# Side-chain substitutions in an antibody Fv against a DUF1795 protein

A protein surface that mixes nonpolar and charged groups poses a chemical problem: a binder must cover the former without stripping water from the latter and leaving them unpaired. The site considered here, on the DUF1795 domain-containing protein of Escherichia coli, spreads such a mixture across helices, strands and loops. The binder is an antibody Fv, and each round compares a variant with the baseline, the best design up to that point. All structures and outcomes are computed predictions rather than measurements.

Target sequence: MTVPNRHWNTVSISTDKTIDIRSEDNSVFISAFRLPAGRSADDSLEELKKMQRDNLKDQYNEETFQFHDCNAKHFTCKYQDVLINFDGQQKRTISVYLEDTPRAVGIIALMEPDTADKYRQQAMEIMLSAKNTVK

Starting Fv: VH: QVQLVQSGAEVKKPGASVKVSCKASGYISASYFIHWVRQAPGQGLEWMGYIHFVHGIKKYNEKFRGKATMTSDTSASTAYMELSSLRSDDTAVYYCARGGLFSGPDVYWGQGTTVTVSS VL: DIVMTQSPSTLSASVGDRVTITCKASQDISEVLAWYQQKPGKAPKLLISDADELESGVPSRFSGSGSGTEFTLTISSLQPDDFATYFCQQGYSSPYTFGQGTKLEIK

Co-folded model of the target and the binder:
Amino acid sequence: MTVPNRHWNTVSISTDKTIDIRSEDNSVFISAFRLPAGRSADDSLEELKKMQRDNLKDQYNEETFQFHDCNAKHFTCKYQDVLINFDGQQKRTISVYLEDTPRAVGIIALMEPDTADKYRQQAMEIMLSAKNTVK
Amino acid sequence: QVQLVQSGAEVKKPGASVKVSCKASGYISASYFIHWVRQAPGQGLEWMGYIHFVHGIKKYNEKFRGKATMTSDTSASTAYMELSSLRSDDTAVYYCARGGLFSGPDVYWGQGTTVTVSS
Amino acid sequence: DIVMTQSPSTLSASVGDRVTITCKASQDISEVLAWYQQKPGKAPKLLISDADELESGVPSRFSGSGSGTEFTLTISSLQPDDFATYFCQQGYSSPYTFGQGTKLEIK
Repeated sequence: MTVPNRHWNTVSISTDKTIDIRSEDNSVFISAFRLPAGRSADDSLEELKKMQRDNLKDQYNEETFQFHDCNAKHFTCKYQDVLINFDGQQKRTISVYLEDTPRAVGIIALMEPDTADKYRQQAMEIMLSAKNTVK
Repeated sequence: QVQLVQSGAEVKKPGASVKVSCKASGYISASYFIHWVRQAPGQGLEWMGYIHFVHGIKKYNEKFRGKATMTSDTSASTAYMELSSLRSDDTAVYYCARGGLFSGPDVYWGQGTTVTVSS
Repeated sequence: DIVMTQSPSTLSASVGDRVTITCKASQDISEVLAWYQQKPGKAPKLLISDADELESGVPSRFSGSGSGTEFTLTISSLQPDDFATYFCQQGYSSPYTFGQGTKLEIK
């Protein structure tokens, strides 16, 4: 991923298979990873939606939890942007899935809704600027 | 390096419950989950489920729904699994492991926690 | 649930032998298969991910191949340290099931 401004830091703990970025105030975390070989972004999105239905029960809504087409700088993509209340804590979760070969790339951003909304657009720009740098 | 350290061995009577802990040292990426795997004596490995360490989103193998409850405490960097209404066939080694949503456990495993259920 | 069937259940071989263990999935799992080595009293150790990707620090005598429903783990020249039980696991669809295991005995 390209980190286009100085208000964001790459987390120095890269665990081999992810690239991690956070805002300077630690209110937003972004992590990129490769999907397994031979698994399409569409298959992975369906598995994620099944997980969300199972965990969120009445909070889950098929229409609002749909993935949308997007255009990343280097890839065609799909994304989801949802607010999840889990055990009394709300998180804004943005998931972006990029079509890449030989493996698609998943990118997840987690943020607190109250303060992280300031960074939502910027986080989206970072995720959509991704290129093939995740190993 | 991520290291997963589990709580010590437990001996329990039928009907009791047990809570196994799995403490992570080092940073846990938002992309990773804690998986739980059990191994009964002399038997193979069974995937029990996963939990997202920070968010708490989880998936259970249906075989263990109602038996196992997975939780996490981000401030303590610790994931937990509680087993309820213990029976003798719950005797096993219980492992935690880091892994992804779409690929199961990977490189980093805890040392295992032996739970023995006997009369 | 996807059933993973390993063969053989037990394999005896000598140091230096080439050994092959197979794993069959009850449905197409693409390449989403891992191989683990487990020694008595130890946690499983990941050897191979995504059918053929050797993990860092794993000796090059280990290799994996396959896609779809049939997969193999090969040890090209067996060493004394390779005495262990080997498991395959599919990561394609939850529950992420394991094969029943193959015990490799070195003579």

Binder residues are marked HC for the heavy chain or LC for the light chain, and unmarked residues belong to the target. Numbering runs sequentially along each chain and follows no antibody scheme.

## Round 1: HC isoleucine 57 to phenylalanine

HC Ile57, in CDR-H2, rests against Met51 on a target helix. With phenylalanine here, the design is a far better predicted binder and becomes the baseline. The ring keeps Met51 and adds Gln52, Asn55, Leu56, Ile84 and Phe86, while HC Phe33 also meets Met51. The larger side chain probably fills a mostly nonpolar space between helix and strand.

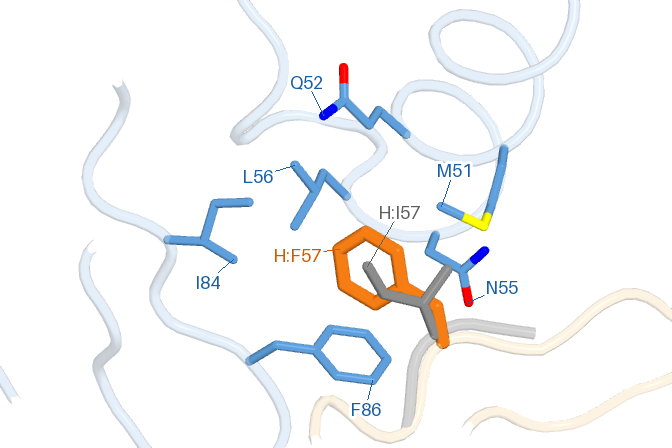
HC isoleucine 57 (gray) to phenylalanine (orange), with target Met51, Gln52, Asn55, Leu56, Ile84 and Phe86 in blue. Only one of the repeated predictions is pictured each time, with dashes for its possible hydrogen bonds; only those that persist from model to model count as bonds in the text.

## Round 2: HC glycine 56 to tyrosine

The neighboring HC Gly56 only grazes target Phe86. Tyrosine in its place ranks worse, so glycine stays. The new ring merely brushes Phe86 and Asp87, and although HC His55 gains Phe86, HC Phe57 loses Ile84. Glycine may permit a loop shape that seats the adjacent phenylalanine well.

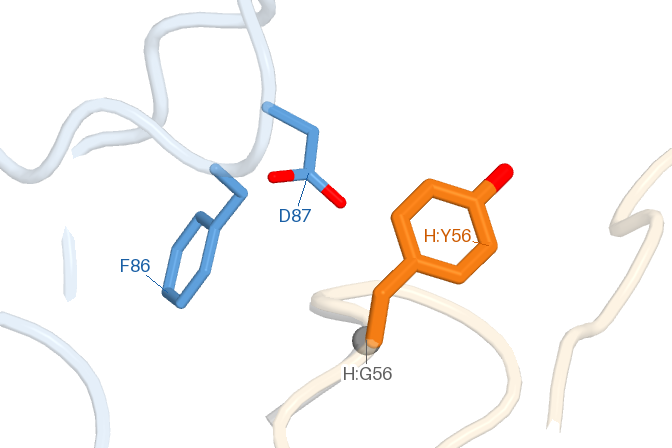
HC glycine 56 to tyrosine, with target Phe86 and Asp87.

## Round 3: HC serine 31 to asparagine

In CDR-H1, HC Ser31 forms a hydrogen bond with target Ser31 and lies against target Phe33. Asparagine leaves the ranking essentially unchanged and is not adopted in this round. It trades both contacts for one with Ile108. Elsewhere, HC His55 gains Ile84 and a hydrogen bond to Thr93, while HC Tyr32 loses Thr18 and HC Lys59 loses a salt bridge to Asp54. These changes may roughly cancel.

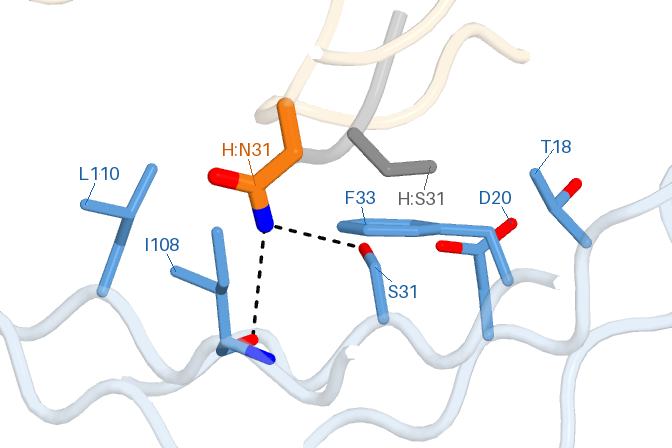
HC serine 31 to asparagine, with target Thr18, Asp20, Ser31, Phe33, Ile108 and Leu110.

## Round 4: HC histidine 55 to leucine

HC His55, in CDR-H2, sits on Leu110 of a target strand. The leucine variant ranks better and is carried forward. Leucine retains Leu110 and also reaches Lys91, and a plausible explanation is that its hydrocarbon suits Leu110 and the aliphatic stem of the lysine better than a polar imidazole does. Farther away, LC Asp50 gains a hydrogen bond to the Ala37 backbone and HC Tyr32 loses Thr18.

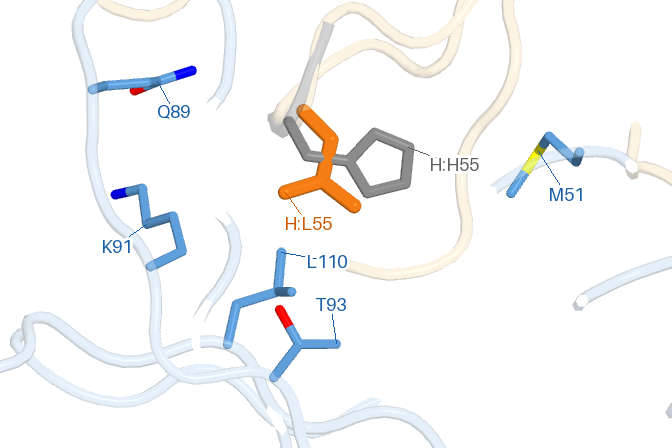
HC histidine 55 to leucine, with target Met51, Gln89, Lys91, Thr93 and Leu110.

## Round 5: HC leucine 55 to tyrosine and LC tyrosine 92 to methionine

HC Leu55 touches target Lys91 and Leu110, while LC Tyr92, in CDR-L3, bonds to Arg39 through its backbone. Replacing them with tyrosine and methionine, respectively, gives a poorer predicted binder, and neither is kept. HC Tyr55 nevertheless adds Ile84 and a hydrogen bond to Thr93, and LC Met92 preserves the backbone bond. HC Ala30 loses Phe29, but the contacts offer no clear explanation, and the decline cannot be assigned to either substitution alone.

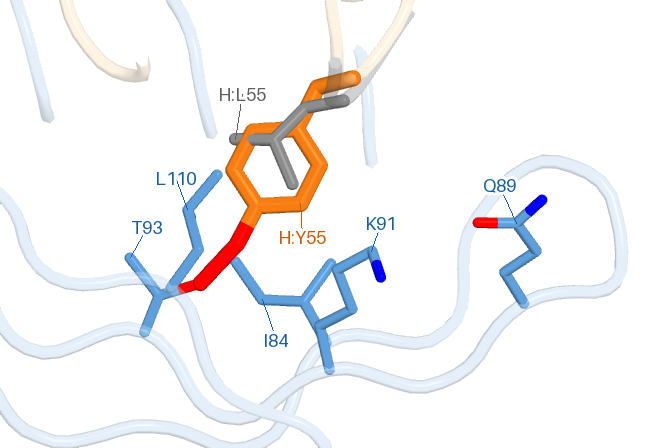
HC leucine 55 to tyrosine, with target Ile84, Gln89, Lys91, Thr93 and Leu110.

## Round 6: HC serine 31 to asparagine and HC phenylalanine 102 to tyrosine

HC Ser31 contacts target Ser31 and Phe33, and HC Phe102, in CDR-H3, lies among Leu35, Pro36, Ser44 and Glu47. With asparagine and tyrosine in these places the design ranks better, and both enter the baseline.

HC Tyr102 keeps the old contacts, extends to Phe33 and Tyr97, and forms hydrogen bonds with Tyr97 and the Ser44 backbone, while its own backbone bonds to Arg39. HC Leu101 gains Leu48, and LC Glu31 gains Ala37. HC Asn31 retains only Phe33. Because asparagine alone makes little difference on an earlier baseline, tyrosine is the likelier source of the gain, perhaps because its hydroxyl finds polar partners at the edge of a nonpolar patch.

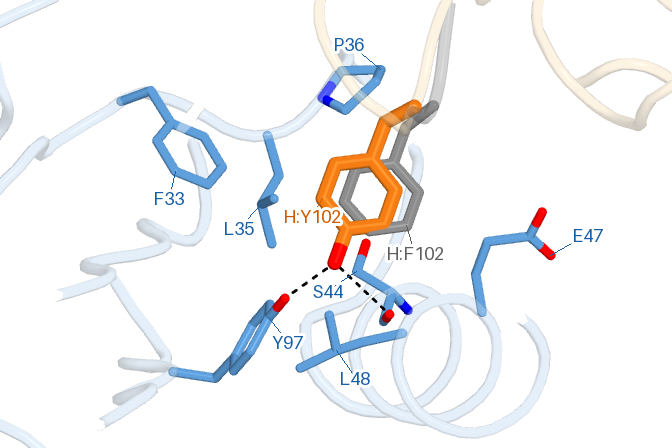
HC phenylalanine 102 to tyrosine, with target Phe33, Leu35, Pro36, Ser44, Glu47, Leu48 and Tyr97.

## Round 7: HC valine 54 to isoleucine and HC valine 107 to threonine

HC Val54, in CDR-H2, leans on target Leu110, whereas HC Val107, in CDR-H3, has no persistent partner on the target. The isoleucine and threonine pair ranks about level with the baseline, which stands. HC Ile54 adds Phe29, and HC Thr107 remains unengaged. Hydrogen bonds from HC Ser29 to target Ser31 and from HC Tyr108 to the Ser14 backbone disappear, possibly offsetting the added packing.

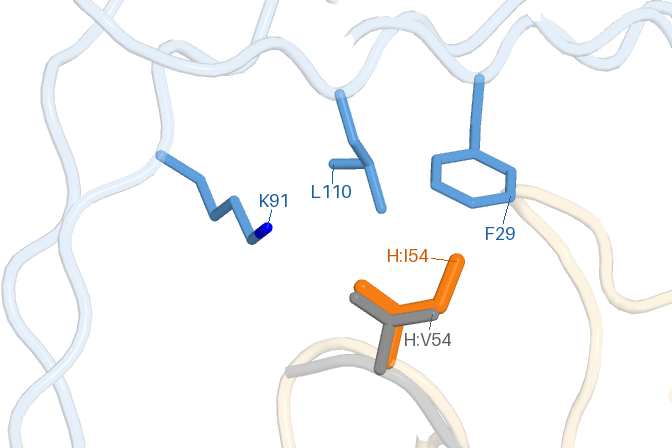
HC valine 54 to isoleucine, with target Phe29, Lys91 and Leu110.

## Round 8: HC asparagine 31 to leucine and HC valine 54 to isoleucine

HC Asn31 touches target Phe33, and HC Val54 touches Leu110. Changing them to leucine and isoleucine yields a comparable predicted binder, and the pair is set aside. HC Leu31 adds target Ser31, HC Ile54 again reaches Phe29, and HC Arg98 forms a salt bridge with Asp20. The same hydrogen bonds vanish as in round 7, suggesting that extra bulk here redistributes contacts without net benefit.

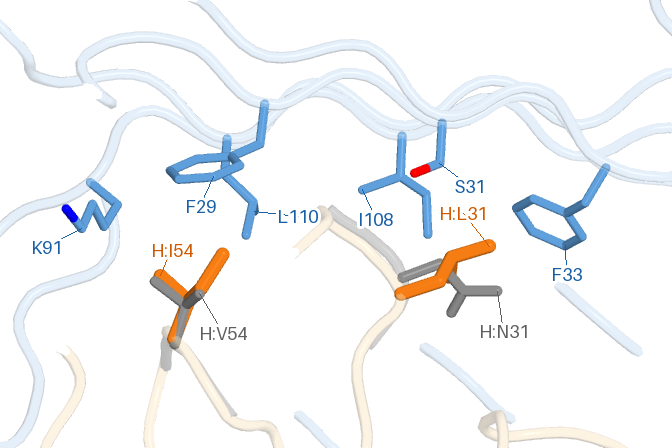
HC valine 54 to isoleucine and HC asparagine 31 to leucine, with target Phe29, Ser31, Phe33, Lys91, Ile108 and Leu110.

## Round 9: HC serine 103 to phenylalanine and LC glutamate 31 to tyrosine

HC Ser103, in CDR-H3, skims target Pro36, and LC Glu31, in CDR-L1, rests on Ala37. The variant with both aromatic replacements ranks worse and is dropped. HC Phe103 finds no lasting contact, and LC Tyr31 simply keeps Ala37. HC Tyr102 picks up contacts with Arg39 and Ser44 but loses Phe33 and Leu35, and HC Leu101 loses Leu48. The added bulk may unseat CDR-H3, although either ring could be responsible.

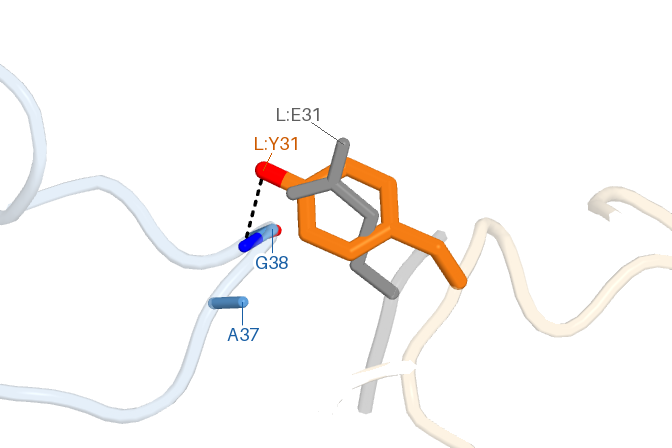
LC glutamate 31 to tyrosine, with target Ala37 and Gly38.

## Round 10: LC tyrosine 92 to phenylalanine

LC Tyr92 engages target Arg39 through a backbone hydrogen bond. Phenylalanine makes no appreciable difference to the ranking, so tyrosine remains. The bond survives, as is reasonable for a main-chain interaction, and the new residue also lies against Arg39. The hydroxyl appears dispensable here.

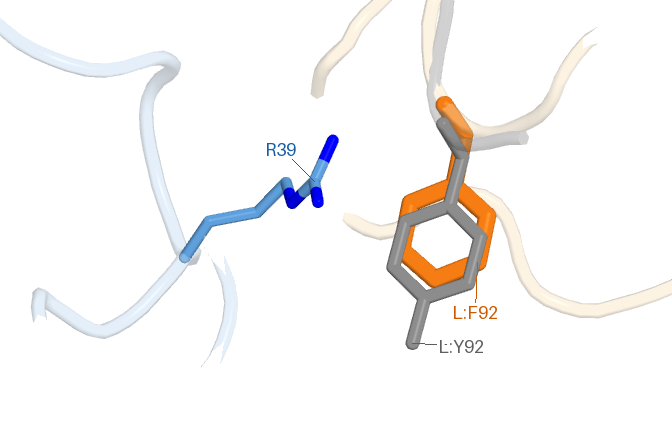
LC tyrosine 92 to phenylalanine, with target Arg39.

## Round 11: HC phenylalanine 57 to leucine

HC Phe57 spans target Met51, Gln52, Asn55, Leu56, Ile84 and Phe86. Leucine makes the design a poorer predicted binder, and phenylalanine is retained. The smaller residue holds only Met51, Asn55 and Phe86, while HC Phe33 and HC Tyr50 both lose Met51. Together with round 1, this suggests that branched aliphatic side chains cannot fill the space as the ring does.

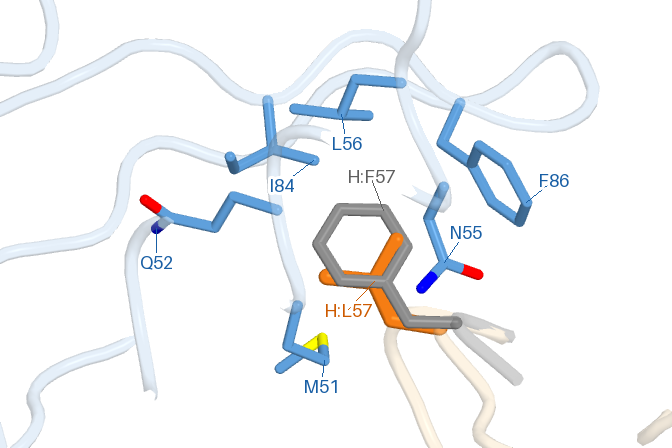
HC phenylalanine 57 to leucine, with target Met51, Gln52, Asn55, Leu56, Ile84 and Phe86.

## Round 12: HC serine 103 to aspartate

HC Ser103 has only its glancing contact with target Pro36. The aspartate variant ranks worse, leaving the baseline as it is. The carboxylate forms a salt bridge with Arg39, while LC Asp50 loses its bond to the Ala37 backbone. The contacts do not settle the cause, but the ion pair may fail to repay the cost of desolvating a charge where a small neutral residue fits.

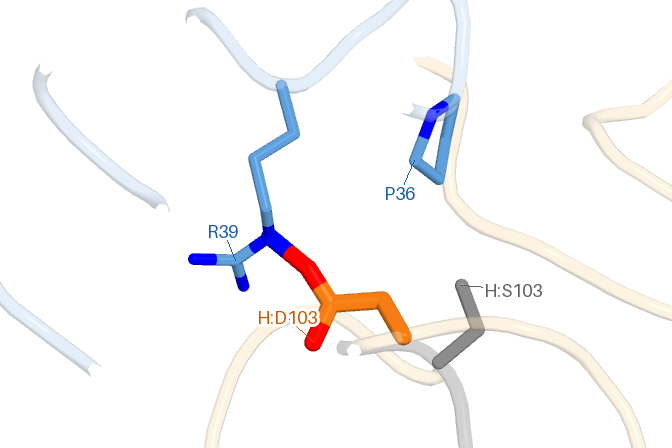
HC serine 103 to aspartate, with target Pro36 and Arg39.

## Round 13: HC tyrosine 27 to tryptophan

HC Tyr27, in CDR-H1, covers target Val11 and Asp20. Tryptophan ranks much the same and is not carried forward. It adds Arg22 and a hydrogen bond to Asp20, and LC Glu53 gains a salt bridge to Lys17, but HC Ala30 loses Leu110. Either aromatic side chain seems adequate for this patch.

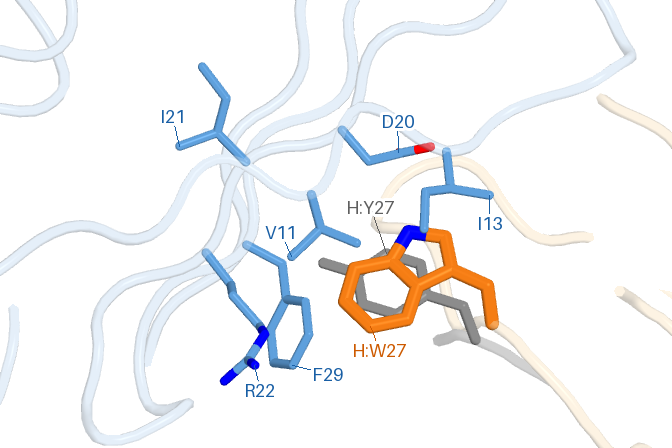
HC tyrosine 27 to tryptophan, with target Val11, Ile13, Asp20, Ile21, Arg22 and Phe29.

## Round 14: HC isoleucine 28 to valine

HC Ile28, also in CDR-H1, makes marginal contact with target Phe29. Shortening it to valine produces a similar predicted binder, and isoleucine stays. Valine settles against Phe29 with no other contacts changing, so the extra carbon probably matters little.

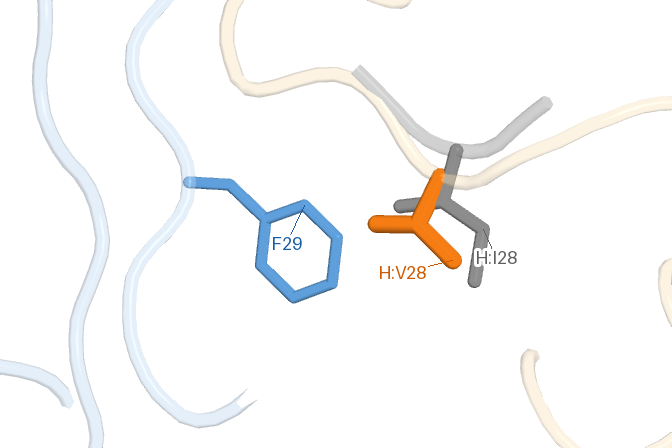
HC isoleucine 28 to valine, with target Phe29.

## Round 15: LC glutamate 53 to arginine

LC Glu53, in CDR-L2, forms a salt bridge with target Arg103. Reversing its charge with arginine leaves the ranking about where it is, and the baseline holds. LC Arg53 pairs instead with Asp16, bonds to its backbone and lies along Lys17, while hydrogen bonds from LC Ser49 to Lys17 and from LC Asp50 to Ala37 are lost. With partners of both signs within reach, the position apparently accepts either charge.

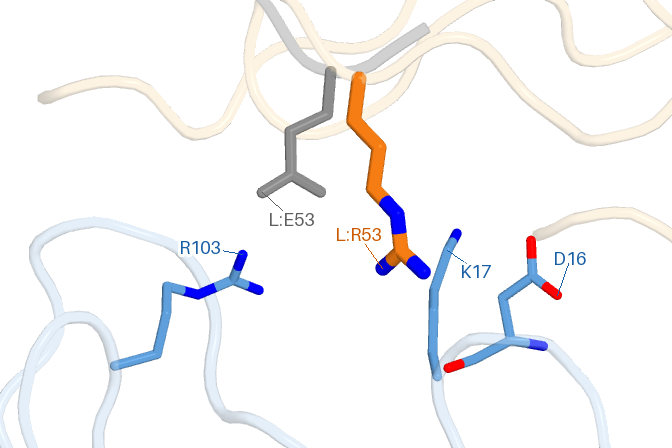
LC glutamate 53 to arginine, with target Asp16, Lys17 and Arg103.

## The resulting design and what the target favors

The best design overall is that of round 6. It combines HC isoleucine 57 to phenylalanine, HC histidine 55 to leucine, HC serine 31 to asparagine and HC phenylalanine 102 to tyrosine. It is a far better predicted binder than the starting Fv, and its interface is modelled with confidence.

Final Fv: VH: QVQLVQSGAEVKKPGASVKVSCKASGYISANYFIHWVRQAPGQGLEWMGYIHFVLGFKKYNEKFRGKATMTSDTSASTAYMELSSLRSDDTAVYYCARGGLYSGPDVYWGQGTTVTVSS VL: DIVMTQSPSTLSASVGDRVTITCKASQDISEVLAWYQQKPGKAPKLLISDADELESGVPSRFSGSGSGTEFTLTISSLQPDDFATYFCQQGYSSPYTFGQGTKLEIK

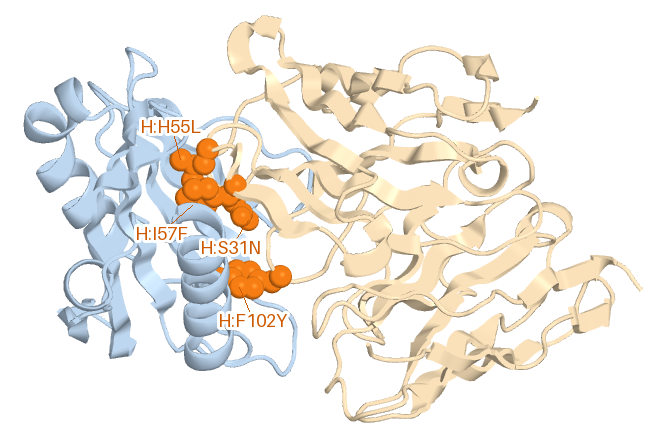
The whole final complex, with the target in pale blue, the binder in pale orange and side chains that differ from the start as orange spheres.

The predictions favor an interface anchored by CDR-H2 and CDR-H3. HC position 57 is best served by phenylalanine, bridging the Met51 helix and the strand bearing Ile84 and Phe86. HC position 55 favors nonpolar leucine against Lys91 and Leu110, and HC position 102 appears to prefer tyrosine, which combines ring packing with hydrogen bonds to Ser44 and Tyr97. Around these anchors, CDR-H1 covers target strands, and acidic CDR-L2 residues pair with Lys17 and Arg103. HC positions 27, 28, 31 and 54 and LC position 53 tolerate the alternatives tried, and LC position 92 accepts phenylalanine.

The predictions disfavor a smaller aliphatic residue at HC position 57, a bulky replacement for HC Gly56 and a negative charge at HC position 103. Large aromatic residues at HC positions 55 and 103 or LC position 31, and methionine at LC position 92, are also suspect, though seen only in paired substitutions. An added salt bridge or hydrogen bond does not by itself improve predicted binding, and the favored designs keep the aromatic anchors well seated, with glycine at HC position 56 and serine at HC position 103 beside them.